The target was a WXG100 family type VII secretion target protein from Verrucomicrobiota.

Target sequence: MSLAGQRSRIVGLTRELASHWERTRESWRDAQAQEFERKYLEEIHSGVSAAIAAMDQIDKQISKLRNDCG

Starting antibody Fv, with the heavy chain (HC) and light chain (LC) each numbered sequentially: VH: EVQLQESGPSLVKPSQTLSLTCSVTGDSITSGYWNWIRKFPGNKLEYMGYINYRGGTAYNPSLESRISITRDTSKNQYYLQLNSVTTEDTATYFCARLPPFSPDMYWGQGTTLTVSS VL: QAVVTQESALTTSPGETVTLTCRSSTGTVASRYFANWVQEKPDHLFTGLIGGDGIREPGVPARFSGSLIGDKAALTITGAQTEDEAIYFCALERFGRFVFGGGTKLTVL

All structures were computer-generated, and the effects on binding were predicted from them rather than measured.

## Trial 1: LC F34Y

Tyrosine replaced LC F34, which lay in CDR-L1 against target V11, T14, H45, V48 and S49. For this variant, predicted affinity fell sharply below that of the starting design, the initial running best. No reliable complex emerged, but the partly hydrophobic site may have lacked room or a partner for the added hydroxyl.

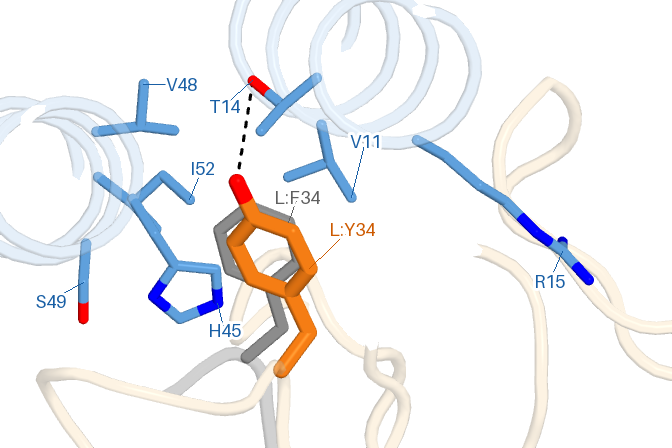
LC F34Y beside target V11, T14, R15, H45, V48, S49 and I52, with the old side chain gray, the new one orange and target residues blue. Throughout, dashed lines are the polar contacts of just the one model drawn; the discussion ignores those that don't recur across predictions.

## Trial 2: LC A30V and Y33D

In CDR-L1, A30 had grazed target S49, A50 and A53, while Y33 had made a backbone hydrogen bond to target S49. Replacing them with valine and aspartate was predicted to be highly detrimental to binding. The variant could not be placed with confidence. Losing the aromatic ring may have unsettled the loop, although the valine could also have been responsible.

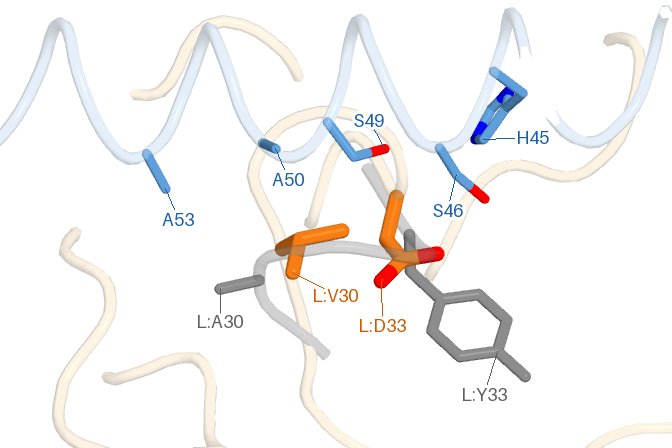
LC A30V and Y33D, overlaid on the earlier pose, near target H45, S46, S49, A50 and A53.

## Trial 3: HC F101Y and LC F95Q

Both replacements added polarity. HC F101 in CDR-H3 had touched target G12 and E16, and LC F95 in CDR-L3 had covered target L17, A18, W21, L41 and H45. Predicted affinity diminished greatly versus the running best, and the binding geometry became uncertain. Glutamine plausibly suited that mostly hydrophobic patch poorly, but its effect was not isolated.

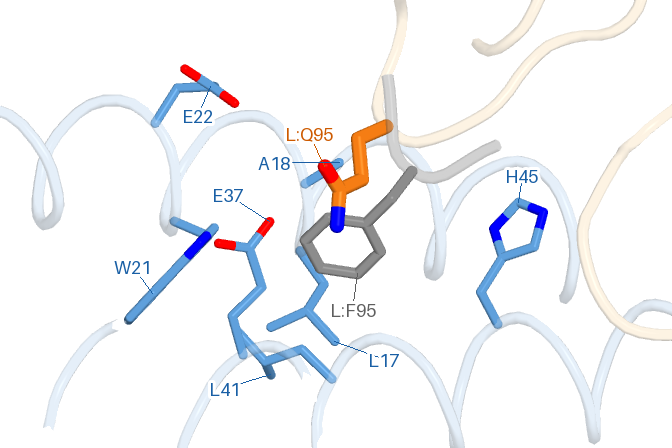
LC F95Q, overlaid on the earlier pose, near target L17, A18, W21, L41 and H45.

## Trial 4: LC D53L

Leucine replaced LC D53 in CDR-L2. The aspartate had rested against target R7, S8 and V11, with a hydrogen bond to S8 and a backbone hydrogen bond to R7. According to the model, the replacement probably impaired recognition. No dependable pose was found. Leucine is similar in shape, so the loss likely reflected the missing carboxylate, which can accept hydrogen bonds and complement a nearby arginine.

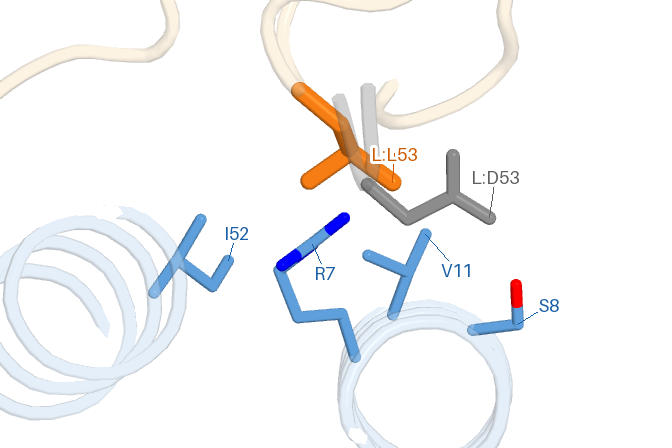
LC D53L with target R7, S8, V11 and I52.

## Trial 5: LC S31H

LC S31 in CDR-L1, which had made a backbone hydrogen bond to target S46, became histidine. Predicted affinity registered as about level, and serine was kept. Histidine preserved the bond and added contact with target A50. An interaction made through the backbone may have depended little on the side chain.

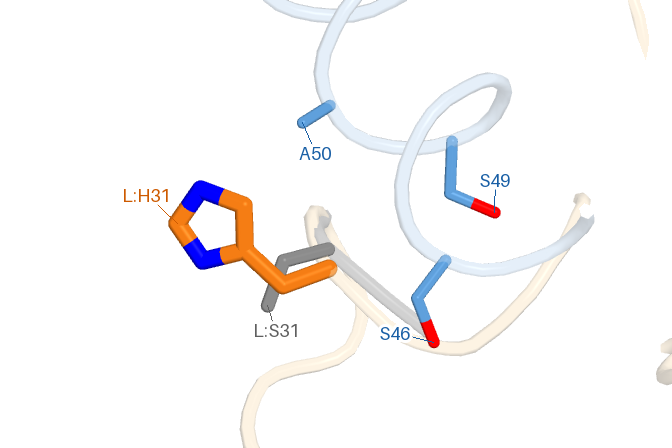
LC S31H with target S46, S49 and A50.

## Trial 6: HC P99A and LC G52D

HC P99 in CDR-H3 had lightly touched target R15, and LC G52 in CDR-L2 had skirted target V11, R15 and I52. With alanine and aspartate in their respective places, computed affinity declined steeply. No trustworthy structure was available to explain why. Proline restricts a backbone and glycine permits unusual turns, so either replacement could have reshaped a loop.

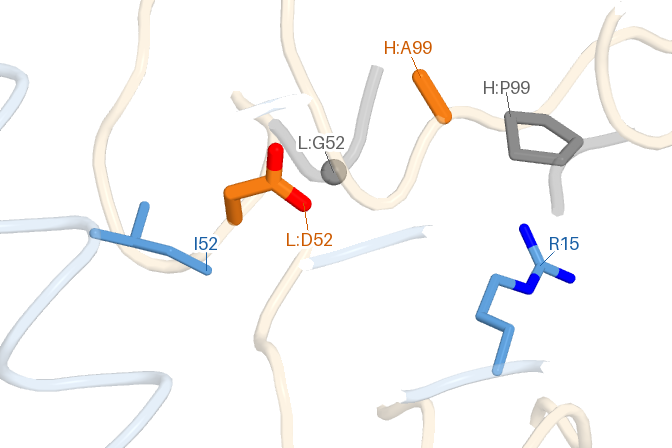
LC G52D and HC P99A with target R15 and I52.

## Trial 7: LC G96L

Leucine replaced LC G96 in CDR-L3, which had only just reached target A18. For binding, this was predicted to be highly beneficial, and the variant became the running best.

The leucine lay against target R15, A18 and S19, probably filling vacant space along the helix and burying nonpolar surface. Elsewhere, HC Y33 and Y50 gained hydrogen bonds to target E22, and HC R54 settled against target R23. Hydrogen bonds from HC N52 to target S19 and from LC F95 to target H45 were lost, as was the packing of LC E93 against target R15. Part of the gain may therefore have come from a wider adjustment of the interface.

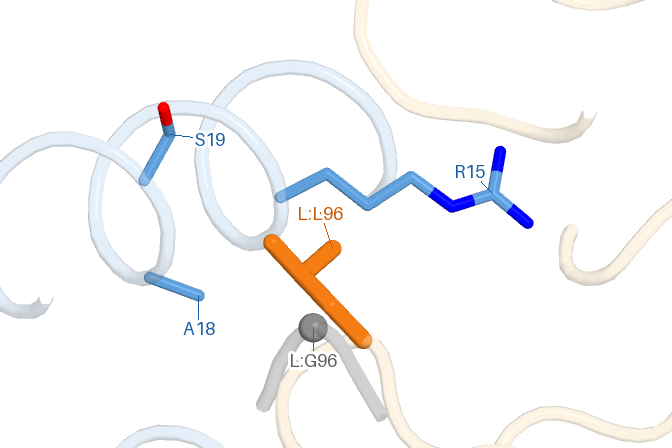
LC G96L with target R15, A18 and S19.

## Trial 8: HC Y50G

HC Y50 in CDR-H2, now touching and hydrogen-bonding to target E22, was reduced to glycine. Modelled affinity diminished relative to the running best. Glycine made no lasting contact, and HC Y33 lost its hold on target S19 and E22. New interactions, including a salt bridge from HC E64 to target R25, did not compensate. The ring may have both engaged the target and positioned HC Y33.

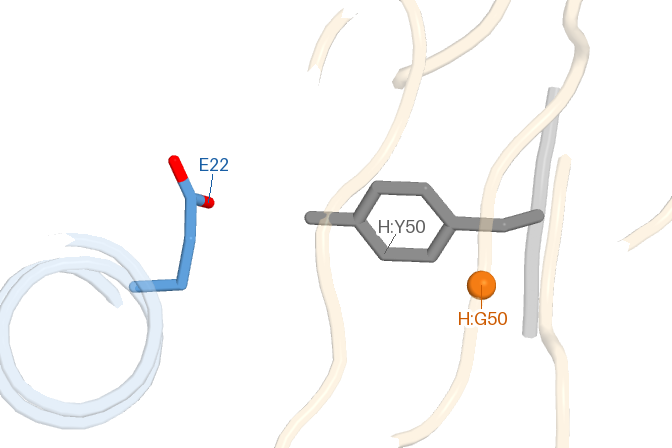
HC Y50G with target E22.

## Trial 9: LC A30R and D53G

Arginine replaced LC A30, whose backbone had bonded to that of target A50, and glycine replaced LC D53 beside target R7, S8 and V11. In the model, the pair probably weakened recognition. Both positions kept their backbone hydrogen bonds and the arginine reached target A53, but the aspartate's packing and its bond to target S8 disappeared. That loss was the likelier cause, given trial 4, though the replacements were not separated.

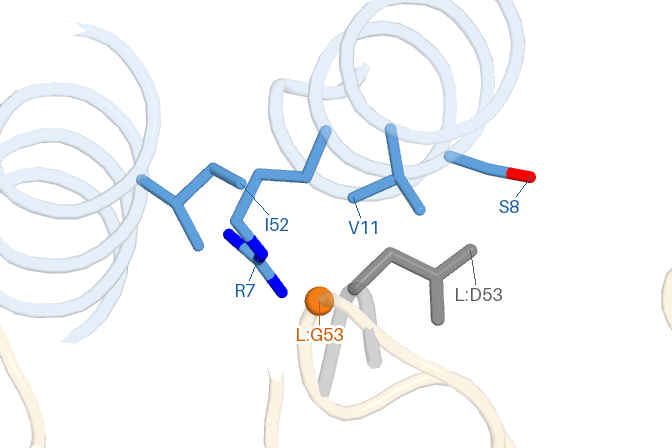
LC D53G with target R7, S8, V11 and I52.

## Trial 10: HC Y33H

Histidine replaced HC Y33 in CDR-H1, which had leaned on target S19 and hydrogen-bonded to both S19 and E22. The affinity prediction pointed down. Histidine merely brushed target S19, and a salt bridge between HC R54 and target E26 was also lost. The shorter side chain apparently could not match the reach of the tyrosine hydroxyl.

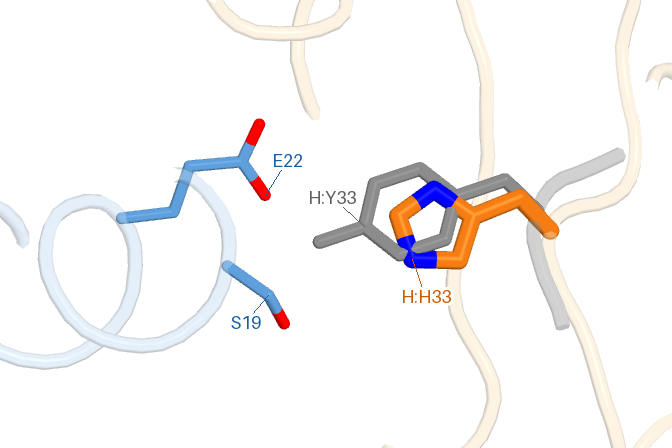
HC Y33H with target S19 and E22.

## Trial 11: HC R54Y and LC I55N

HC R54 in CDR-H2 had formed a salt bridge with target E26 while lying against the like-charged target R23. LC I55 in CDR-L2 had touched target A4 and S8. With tyrosine and asparagine at these respective positions, predicted affinity improved, and both joined LC G96L in the running best.

The tyrosine rested against target R23 and E26 and hydrogen-bonded to the R23 backbone. The asparagine stayed against target A4, bonding to its backbone and to target R7. Relief of charge repulsion and the new hydrogen bonds plausibly outweighed the lost salt bridge, but neither replacement could be credited alone.

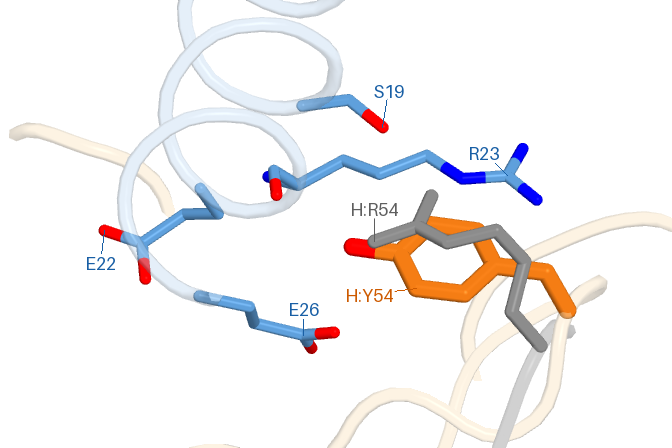
HC R54Y with target S19, E22, R23 and E26.

## Trial 12: LC D53I

LC D53, still engaged with target R7, S8 and V11, became isoleucine. The replacement was predicted to be severely detrimental to binding. Isoleucine met target I52 instead, and LC N55 lost its contacts with target A4 and R7. Without the aspartate's polar anchoring, the loop seemingly sat differently on the target, and a new hydrophobic contact was a poor exchange.

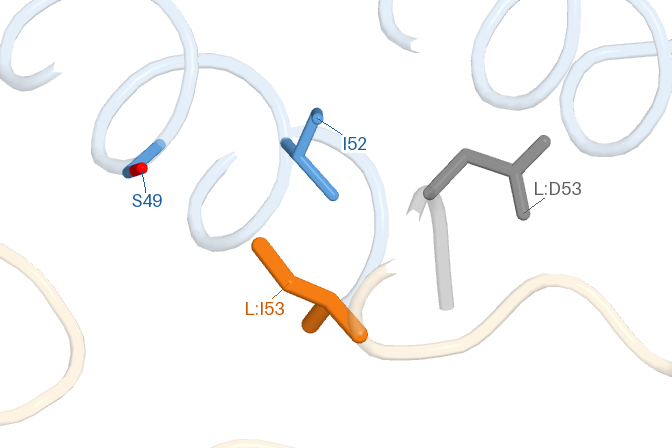
LC D53I near target S49 and I52, with the earlier binder overlaid on the new pose.

## Trial 13: LC F95L

Leucine replaced LC F95, which by then lay against target L41, E42 and H45. Predicted affinity improved over the running best, and the replacement was carried forward. Leucine kept those contacts and restored the backbone hydrogen bond to target H45 that had been lost in trial 7. A smaller but still hydrophobic side chain may have let the loop fit more closely beside LC L96.

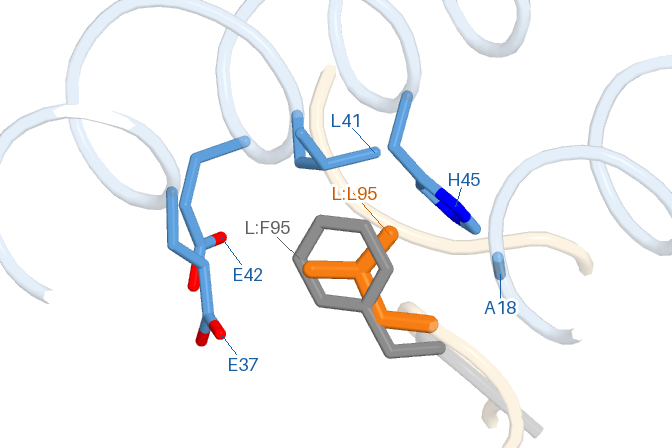
LC F95L with target A18, E37, L41, E42 and H45.

## Trial 14: HC G56K

Lysine replaced HC G56 in CDR-H2, which had made only glancing contact with target E26. By the model's estimate, recognition was probably unchanged, and glycine was retained. Lysine touched target E22 and formed a salt bridge with target E26, while nearby HC residues gained contacts with E22. However, HC Y54 lost its packing against target E26, as did LC L96 against target R15. The gains and losses may have cancelled.

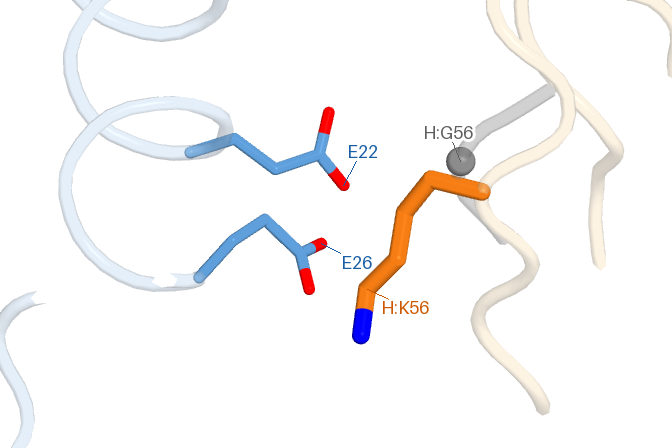
HC G56K with target E22 and E26.

## Trial 15: LC D53T

Threonine took the place of LC D53 next to target R7, S8 and V11. Computed affinity registered a drop. Threonine only grazed target I52, and LC N55 again let go of target A4 and R7. Since leucine, isoleucine and the glycine-containing variant had also lost ground, the site seemed to need aspartate's charge or geometry, which a small polar group did not reproduce.

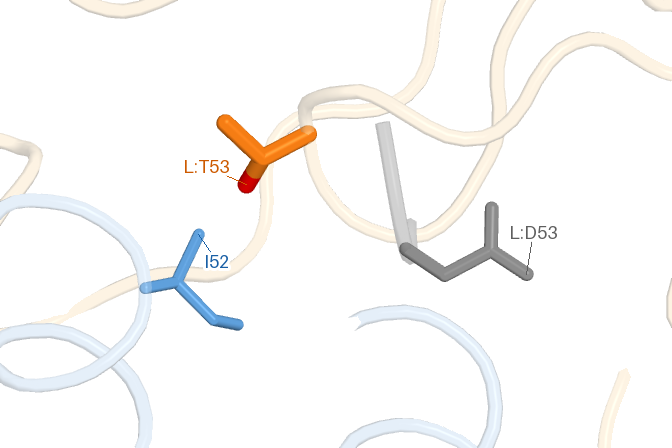
LC D53T near target I52, with the earlier binder overlaid on the new pose.

## Trial 16: LC S31R and F34I

LC S31 had lightly touched target S46, S49 and A50, whereas LC F34 had nestled among target V11, T14, H45, V48 and S49. For the variant carrying S31R and F34I, predicted affinity declined sharply. Arginine made a backbone hydrogen bond to target S46, but isoleucine retained only target V11. Together with trial 1, this suggested a site closely matched to phenylalanine, although a cost from the arginine could not be excluded.

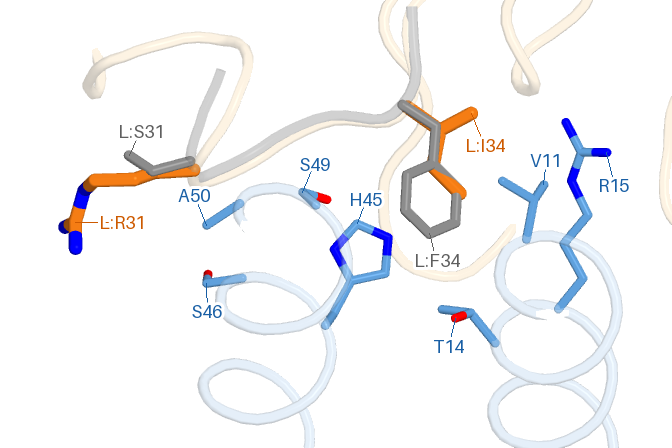
LC F34I and S31R with target V11, T14, R15, H45, S46, S49 and A50.

## Trial 17: LC L96A

LC L96, which had spanned target R15, A18 and S19, was shortened to alanine. The modelled effect on binding was detrimental. Like the original glycine, alanine scarcely reached target A18, supporting the inference that leucine's bulk mattered more than the mere removal of a flexible glycine.

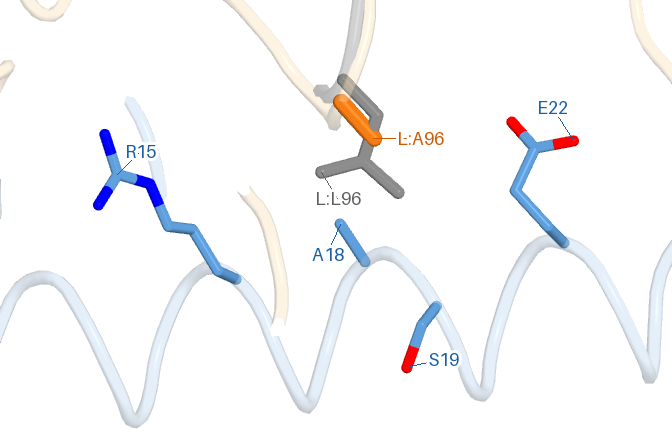
LC L96A with target R15, A18, S19 and E22.

## Trial 18: LC Y33K

Lysine replaced LC Y33, which had made a backbone hydrogen bond to target S49. According to the model, recognition was probably greatly impaired, and no convincing pose remained. The backbone contact alone did not explain so large a loss. As in trial 2, the ring may have been needed to support CDR-L1.

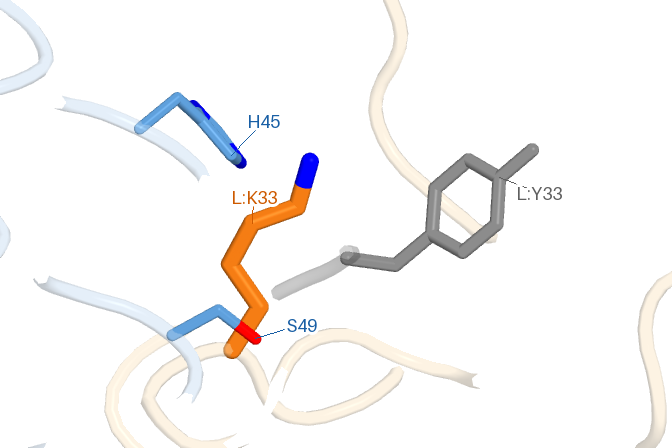
LC Y33K, overlaid on the earlier pose, near target H45 and S49.

## The resulting design

The best design overall came from trial 13 and carried HC R54Y with LC I55N, F95L and G96L. It was predicted to bind far better than the starting design, and its interface was modelled with confidence.

Final sequence: VH: EVQLQESGPSLVKPSQTLSLTCSVTGDSITSGYWNWIRKFPGNKLEYMGYINYYGGTAYNPSLESRISITRDTSKNQYYLQLNSVTTEDTATYFCARLPPFSPDMYWGQGTTLTVSS VL: QAVVTQESALTTSPGETVTLTCRSSTGTVASRYFANWVQEKPDHLFTGLIGGDGNREPGVPARFSGSLIGDKAALTITGAQTEDEAIYFCALERLLRFVFGGGTKLTVL

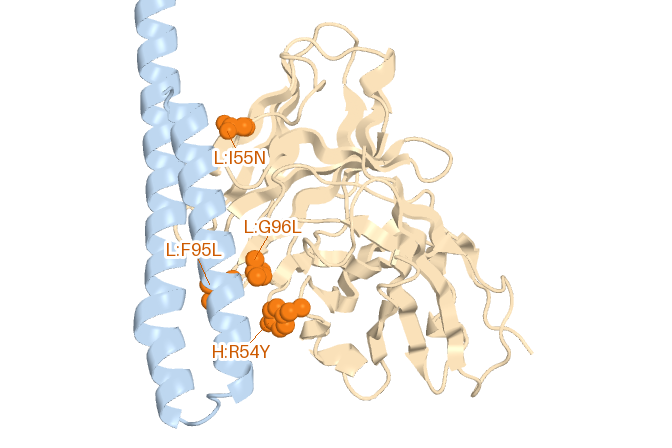
The whole final complex, with the target pale blue, the binder pale orange and side chains that differ from the start as orange spheres.

On the light chain, the predictions favored closely fitted hydrophobic side chains: phenylalanine at LC 34 between target V11 and V48, leucine at LC 95 against target L41 and H45, and leucine at LC 96 across target R15, A18 and S19. They also favored aspartate at LC 53 beside target R7 and S8, and tyrosine at LC 33, perhaps for loop support. Salt bridges from LC E93 to target R15 and from LC R94 to target E42 persisted, though neither position was varied.

On the heavy chain, they favored tyrosines at positions 33 and 50, long enough to hydrogen-bond to target S19 and E22. The neutral hydrogen-bonding residues HC Y54 and LC N55, facing target R23 and R7 respectively, were favored as a pair.

The predictions argued against shrinking LC 96 or the tyrosines at HC 33 and 50, replacing LC F34 or D53, and putting a charge at LC 33. Evidence against a polar residue at LC 95, or changes at HC P99 and LC G52, came only from paired replacements. Extra contacts at LC 31 and HC 56, even a salt bridge, brought no predicted gain in affinity.